Designing a minibinder against Tn7 transposition protein A

A tryptophan on an exposed strand is the most distinctive feature of this site. It offers a broad aromatic surface next to a lysine, with acidic residues on the neighbouring helix. The target is Tn7 transposition protein A from Bacillales, part of the machinery that cuts the Tn7 transposon out of DNA. The binder is a 71-residue helical minibinder.

Target sequence: MAKRKRNNSTEEKIDKWIKEGRGQGEGGDYKPWLRVQDVASHGYATRDKGWKTGRIHHFLSDLELNYLYTLDWSSYVVDIREQYPLLPLEKTIAIADEIGVNHPKEDGSHGPYKVITSDFYIICKTEKGEKVCVRTIKPVDNLNVRELEKFDIEKRYFEDIGITDWKLVIDQELPNNFIKNMKWIYDCKYLDNRPNINLQLVNSISPVLYKVIKMESIGLSTLALQYDEKMGLENGTCLFIIKYLLANKIWKTNMNEVINPSMPLQIEDIELQVNKLLG

Starting binder sequence: MLKKLSPEEYRKKFREALDKGDPEKLAILGFLLGLSSPSFAEGFTEEEIEEAKKIAEEVWEEYKREKRAER

The two are predicted to dock like this:
């Protein structure tokens, strides 16, 4: 009885994706192994450019996006590579056999072996140069023994290539207030797609807004709209500039307390820090 | 969070976590196996953590060996 062709289309897919440069490149040129259009489940591509990479990121869950916000804020993070493939596939297969666990397969236990990905391959700046950190992110409720087996393969793979800072991150560890604030300012990092707002306008308006925010107890949204009108600007311009100044750390606020636009914004004194430099 | 238990109690708890698949207990076990954040061991000395890690490693290896034999 003639039996059907084997499932070699997955090996052809792996070779094709490697040739396309998936899992390769740096910064803005990095191409993730998996994109949201490549999976059947609900994935999420960012709508805004990442702050470190300047590119659109691809995530398989909202939790990964929440973790991205913490990385983009960090002054130590230099590059972020999501959906990072553990290649060559033969290496993870050999590791799984060595440590006594089953390697992931497509379509359950009967499909071809599956390329394992880590959620985040992160380049961090240290005193001694650049260091790699690898993070996989999970809700605690989604942990099971099978996930621990897969993490065991991931950890061993990175150890074999000299990367020892591999960690699982659980949703309970994420700073929820900080993430809410990041979501609120995230699309305000860049001026690129804001034709009516350039750096010259930001620089001319920011001292005026700073003075009012420090001197008056007015809700942030109300103040921003008032100054849009006073300065003949399109609605939302001053609020965008304020969020731009926060996103770029030009104005500093407590990111661990949720910013409520209906309340006055609390920001640190800038001029006092400059004056202290003269001491 | 990891709790201070006797070695026998640790072995029982870790094996139950593996057999039942309780996510919160598996997160703690994963920490002890070096697969997750160390935030689970607040209030423990290094010696106490190392003891729990040894037990977790023994239970994990026994579990994997049993599952391999069942293949």
């Amino acid at each position: 009885m003639a039996k059907r062709k084997r499932n070699n289309s997955t090996e052809e897919k792996i070779d094709k994706w490697i040739k396309e440069g998936r899992g390769q490149g740096e910064g803005g040129d990095y191409k993730p192994w998996l994109r949201v259009q490549d999976v059947a489940s609900h994935g999420y591509a960012t709508r805004d450019k990442g702050w470190k990479t300047g590119r659109i990121h691809h995530f398989l869950s909202d939790l990964e996006l929440n973790y991205l916000y913490t990385l983009d804020w960090s002054s130590y993070v230099v590059d972020i590579r999501e959906q990072y493939p553990l290649l060559p596939l033969e290496k993870t297969i050999a590791i799984a056999d060595e440590i006594g666990v089953n390697h992931p397969k497509e379509d359950g236990s009967h499909g071809p072996y599956k390329v394992i990905t880590s959620d985040f391959y992160i380049i961090c700046k240290t005193e001694k140069g650049e260091k790699v950190c690898v993070r996989t992110i999970k809700p605690v409720d989604n942990l099971n023994v099978r996930e621990l087996e897969k993490f065991d393969i991931e950890k061993r793979y990175f150890e074999d290539i000299g990367i020892t800072d591999w960690k699982l991150v659980i949703d309970q560890e994420l700073p929820n207030n900080f993430i809410k604030n990041m979501k609120w300012i995230y699309d305000c990092k860049y001026l690129d797609n804001r034709p009516n707002i350039n750096l010259q306008l930001v620089n001319s308006i920011s001292p005026v807004l700073y003075k009012v925010i420090k001197m008056e107890s007015i809700g942030l949204s109300t103040l921003a709209l008032q100054y849009d009108e006073k300065m003949g600007l399109e609605n939302g311009t001053c609020l965008f500039i304020i969020k731009y100044l926060l996103a770029n750390k030009i104005w500093k606020t407590n990111m661990n307390e949720v910013i409520n636009p209906s309340m006055p914004l609390q920001i640190e004194d800038i001029e006092l820090q400059v004056n202290k430099l003269l001491g | 969070m990891l709790k201070k238990l006797s070695p026998e109690e640790y072995r029982k708890k870790f094996r139950e976590a593996l057999d039942k698949g309780d996510p919160e207990k598996l997160a703690i076990l994963g920490f002890l196996l070096g697969l997750s954040s160390p935030s689970f061991a607040e209030g423990f000395t290094e010696e106490e953590i190392e003891e729990a890690k040894k037990i977790a490693e023994e239970v994990w290896e026994e579990y994997k060996r049993e599952k391999r034999a069942e293949r």

The tryptophan is W166 of the target, on a strand with K167 and L168. Beside it runs a helix carrying V145, L148, E149, F151, D152 and K155, so greasy and acidic side chains are interleaved. A further patch, D97 to N102, ends in a loop. The starting binder met this surface with helix 2, the loop after it, and helix 3. Both the structures and the changes in binding described here were computed; nothing was measured.

1. The first mutation was L35M, in the loop after helix 2 of the binder. L35 lay against the target's F151, K155 and W166, and its backbone hydrogen-bonded with that of L168. Predicted binding was improved, and L35M entered the parent sequence. M35 kept the backbone bond and the contacts with F151 and W166, but exchanged K155 for D152. The contacts changed too little to explain the gain, though methionine's flexible, greasy side chain may suit this mixed surface.

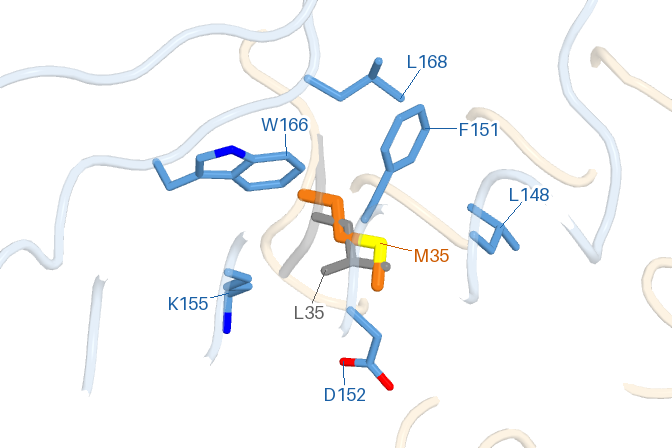
L35M on the binder, with the old side chain in gray, the new one in orange, and target residues L148, F151, D152, K155, W166 and L168 in blue. Here and below, any dashes link polar atoms that lie close in one sampled model; the text goes by what most predictions agree on, which may be fewer bonds.

2. The next trial paired E24R, in helix 2, with S36D, in the loop. E24 had only a marginal contact with the target's V140, and S36 only light ones with K167 and L168. The pair came out behind in the prediction, so the parent sequence stayed as it was. Neither new side chain was placed with confidence. An acid near K167 would be expected to find an opposite charge, so simple charge matching does not account for the result, and the two mutations cannot be judged separately.

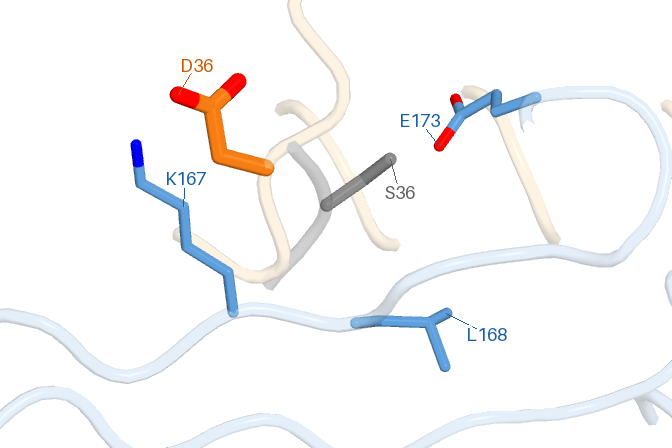
S36D on the binder, near target residues K167, L168 and E173.

3. L26I altered the middle of helix 2, where L26 rested on the target's N144. The modelled interaction got stronger, and I26 was carried forward. The isoleucine reached L143, N144 and L148, although K64 lost its hydrogen bond to the backbone of I99 and R68 its contact with G100. The likely reason is that this side chain, equal in size to the old one but different in shape, covered more of the target's greasy surface.

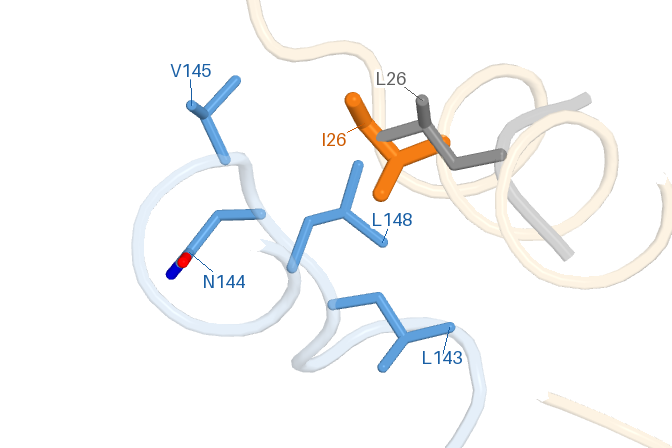
L26I on the binder, near target residues L143, N144, V145 and L148.

4. This trial combined S37K, in the loop, with K64H, in helix 3. S37 lay lightly near the target's K167, L168 and E173, while K64 rested on V101 and formed a salt bridge with D152. The double mutation was predicted to be strongly damaging and was dropped. K37 settled against E173, while H64 touched V101 and E149 and hydrogen-bonded to E149. The salt bridge with D152 was gone, which may have mattered, since histidine is a weaker carrier of positive charge than lysine. The pairing leaves the blame unassigned.

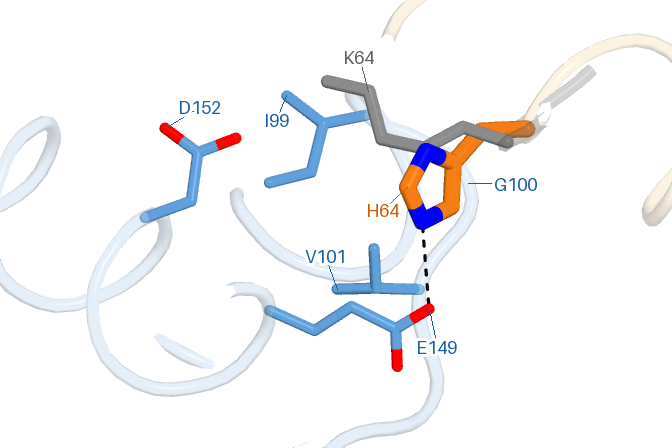
K64H on the binder, near target residues I99, G100, V101, E149 and D152.

5. W60F exchanged one aromatic residue for a smaller one in helix 3. W60 lay against the target's V145, L148 and E149 and hydrogen-bonded to D152. Predicted binding was greatly reduced, and W60 was retained. F60 still covered L148 and E149, but it lacked the bond to D152, which phenylalanine has no polar group to make. In this parent sequence, that loss is a plausible cause.

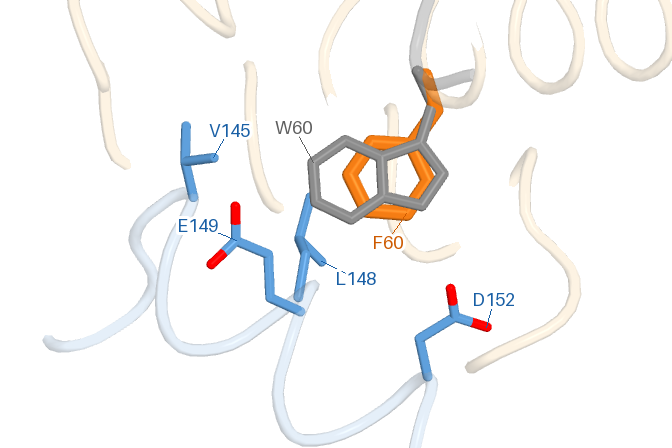
W60F on the binder, near target residues V145, L148, E149 and D152.

6. P23F and G30V were tried together, both in helix 2. P23 touched the target's D141, and G30 had only a slight contact with L148. The pair was predicted to be severely deleterious, and the parent sequence did not change. Neither new residue held a steady contact, the whole binder shifted, and I26 lost L143 and L148. Both new side chains are bulkier, so crowding may have pushed the helix out of place, but the trial cannot say which one was responsible.

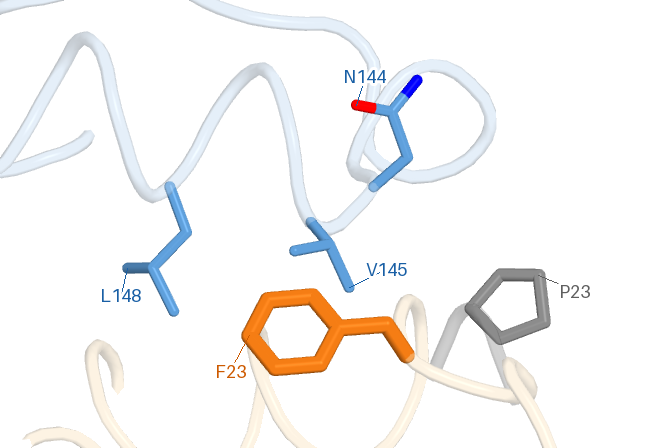
P23F, with the old binder laid onto the new pose, near target residues N144, V145 and L148.

7. P23K tested the start of helix 2 again, this time alone. P23 was still resting on the target's D141. The modelled interaction became much weaker, and the proline stayed. Yet K23 touched D141 and hydrogen-bonded to its backbone, and R68 regained G100. Opposite charges near D141 look favourable on paper, so the contacts do not explain this result.

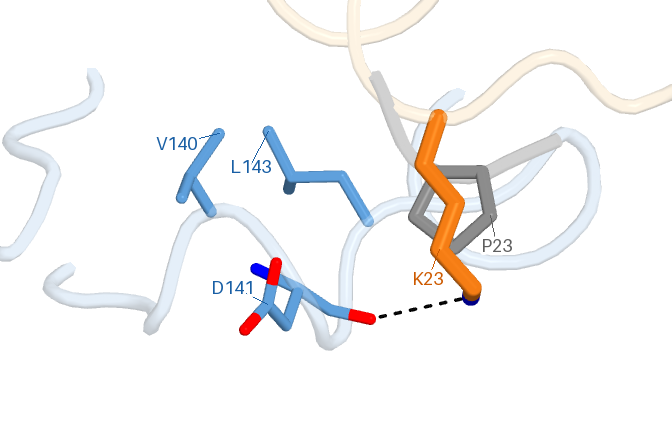
P23K on the binder, near target residues V140, D141 and L143.

8. Y63K replaced an aromatic residue in helix 3 with a charged one. Y63 lay against the target's V145. The mutation fell far behind in the prediction and was not kept. K63 had no reliably modelled position. A plausible reason is that a charged lysine is a poor partner for a greasy valine.

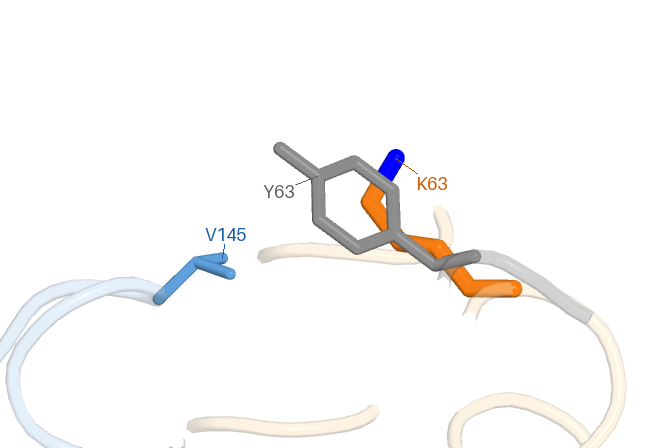
Y63K on the binder, near target residue V145.

9. A27V and G34F were introduced together, at the middle and end of helix 2. A27 only grazed the target's V140 and L143, and G34 offered no side chain, just a backbone hydrogen bond to K167. The pair was predicted to be advantageous, and both mutations joined the parent sequence. V27 now rested on V140 and L143. F34 covered L148, F151, D152, K155, W166 and L168, with its backbone bonded to that of L168. M35 moved off F151 and D152 and onto L168, and P23 let go of D141. The added greasy surface probably helped, but the shares of the two mutations are unknown.

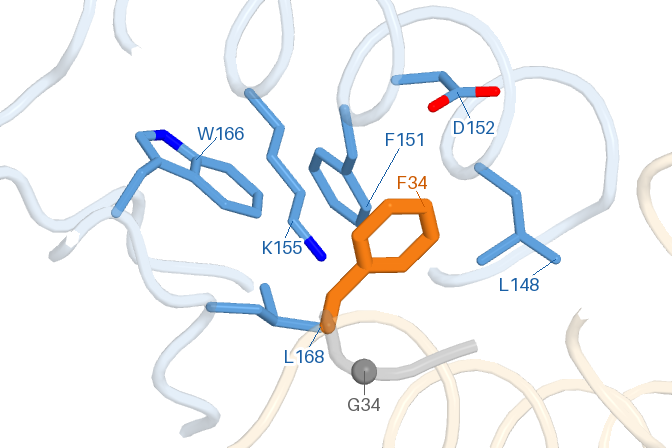
G34F on the binder, near target residues L148, F151, D152, K155, W166 and L168.

10. I26V shortened a side chain in helix 2. I26 was in contact with the target's L143, N144 and L148. Predicted binding dropped sharply, and I26 remained. V26 made no steady contact, the binder shifted, and F34 lost L148 and F151. Valine is smaller than isoleucine, so it may have been too short to hold this part of the helix in place.

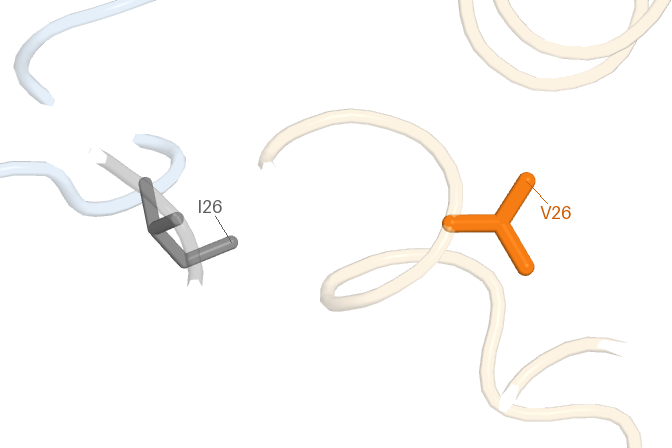
I26V, with the old binder laid onto the new pose; no target residue is close enough to be drawn.

11. F34M/M35Y changed two neighbours where helix 2 meets the loop. F34 covered the target's L148, F151, D152, K155, W166 and L168, and M35 touched L168, I170 and E173. The double mutation was predicted to be deleterious and went no further. M34 had no steady contact. Y35 took over K155 and W166, along with the backbone bond to L168, but the binder shifted and I26 lost its three contacts. One aromatic in the neighbouring position apparently did not make up for the other, though the two changes cannot be separated.

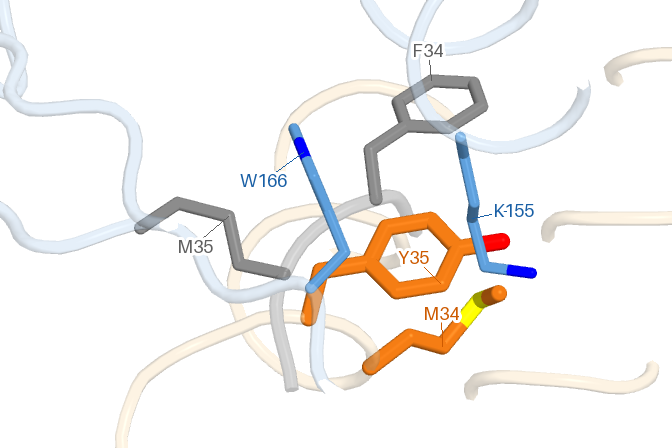
F34M and M35Y, with the old binder laid onto the new pose, near target residues K155 and W166.

12. W60F was tried again, now with V27 and F34 in the parent sequence. W60 still touched the target's V145, L148 and E149 and hydrogen-bonded to D152. This time the mutation came out ahead in the prediction, and F60 was adopted. It rested on L148 and D152, again without the hydrogen bond. The value of that bond evidently depended on the surroundings. Perhaps the smaller ring fitted better once F34 also lay on L148, but the contacts do not prove it.

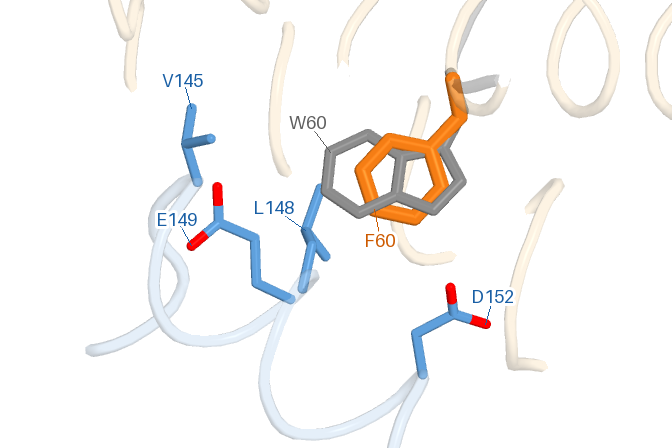
W60F on the later parent sequence, near target residues V145, L148, E149 and D152.

13. R68E reversed a charge in helix 3. The side chain of R68 hydrogen-bonded to the backbone of the target's D97 and E98, and also lay against G100. The modelled interaction was drastically weakened, and the arginine stayed. E68 could not be placed with confidence. Repulsion is the likely reason, because the new acid would face two acidic residues.

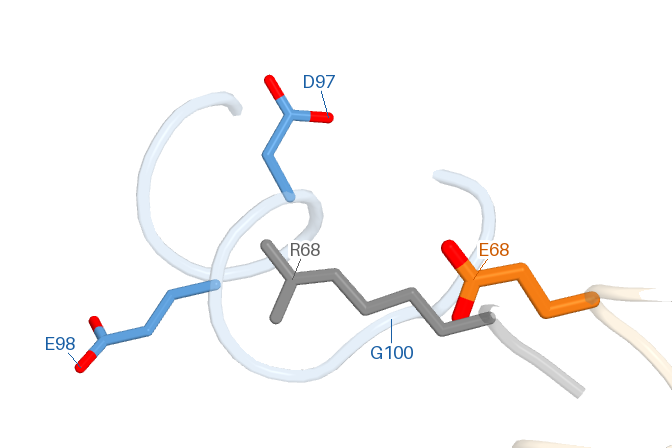
R68E on the binder, near target residues D97, E98 and G100.

14. P7D changed a residue in helix 1. P7 had no steady contact with the target. Even so, the mutation was predicted to be highly damaging, and it was rejected. D7 had no dependable position either. Nothing at the interface explains the result.

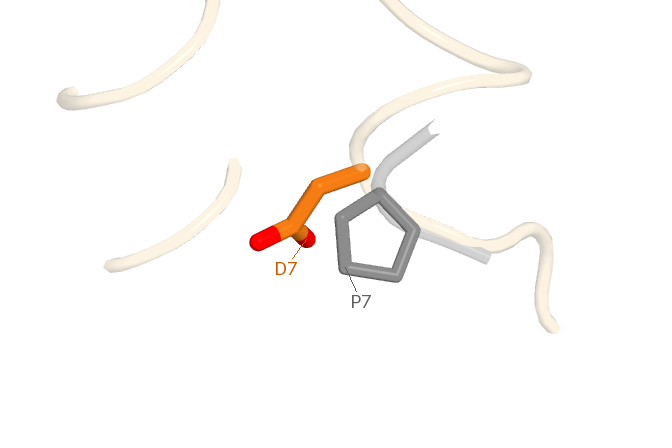
P7D, with the variant laid onto the earlier design's pose; no target residue is close enough to be drawn.

The best design overall is therefore the parent sequence left by trial 12, carrying L26I, A27V, G34F, L35M and W60F. Its predicted binding is far better than that of the starting binder, and its interface is modelled with confidence.

Final binder sequence: MLKKLSPEEYRKKFREALDKGDPEKIVILGFLLFMSSPSFAEGFTEEEIEEAKKIAEEVFEEYKREKRAER

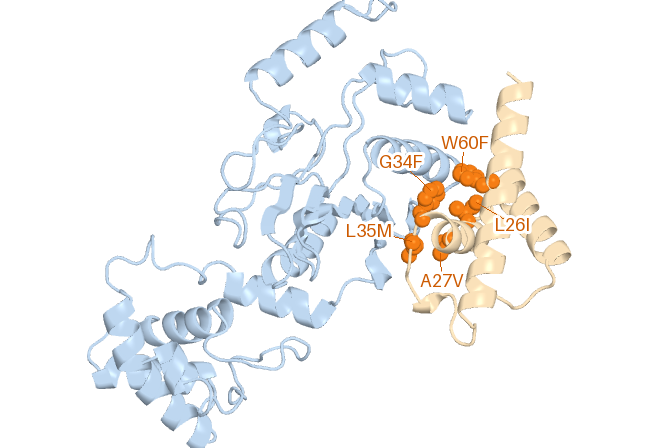
The whole final complex, with the target in pale blue, the binder in pale orange, and the side chains that differ from the start shown as orange spheres.

What this target wants, according to the predictions, is a greasy centre with positive charge at its edge. Position 26 favors isoleucine, which lies against L143, N144, V145 and L148; leucine was weaker and valine much weaker. Position 34 appears to favor a large aromatic over W166 and its neighbours, and position 27 a small greasy residue, but neither was tested alone. Methionine at 35 was favored over leucine, while the case against tyrosine there is clouded by its partner mutation. Position 63 favors an aromatic against V145 over lysine.

Position 60 carries a warning: phenylalanine was damaging in one parent sequence and beneficial in another, so a rejected mutation can deserve a second look once its neighbours change. At 68, arginine suits the acidic stretch at D97 and E98, and an acid should be avoided. Lysine at 64 pairs with D152 and seems worth keeping, although its replacement was tried only alongside another mutation. Finally, the predictions favor leaving P23 and P7 alone, even though neither touches the target in the final model. Contacts alone do not show everything a design depends on.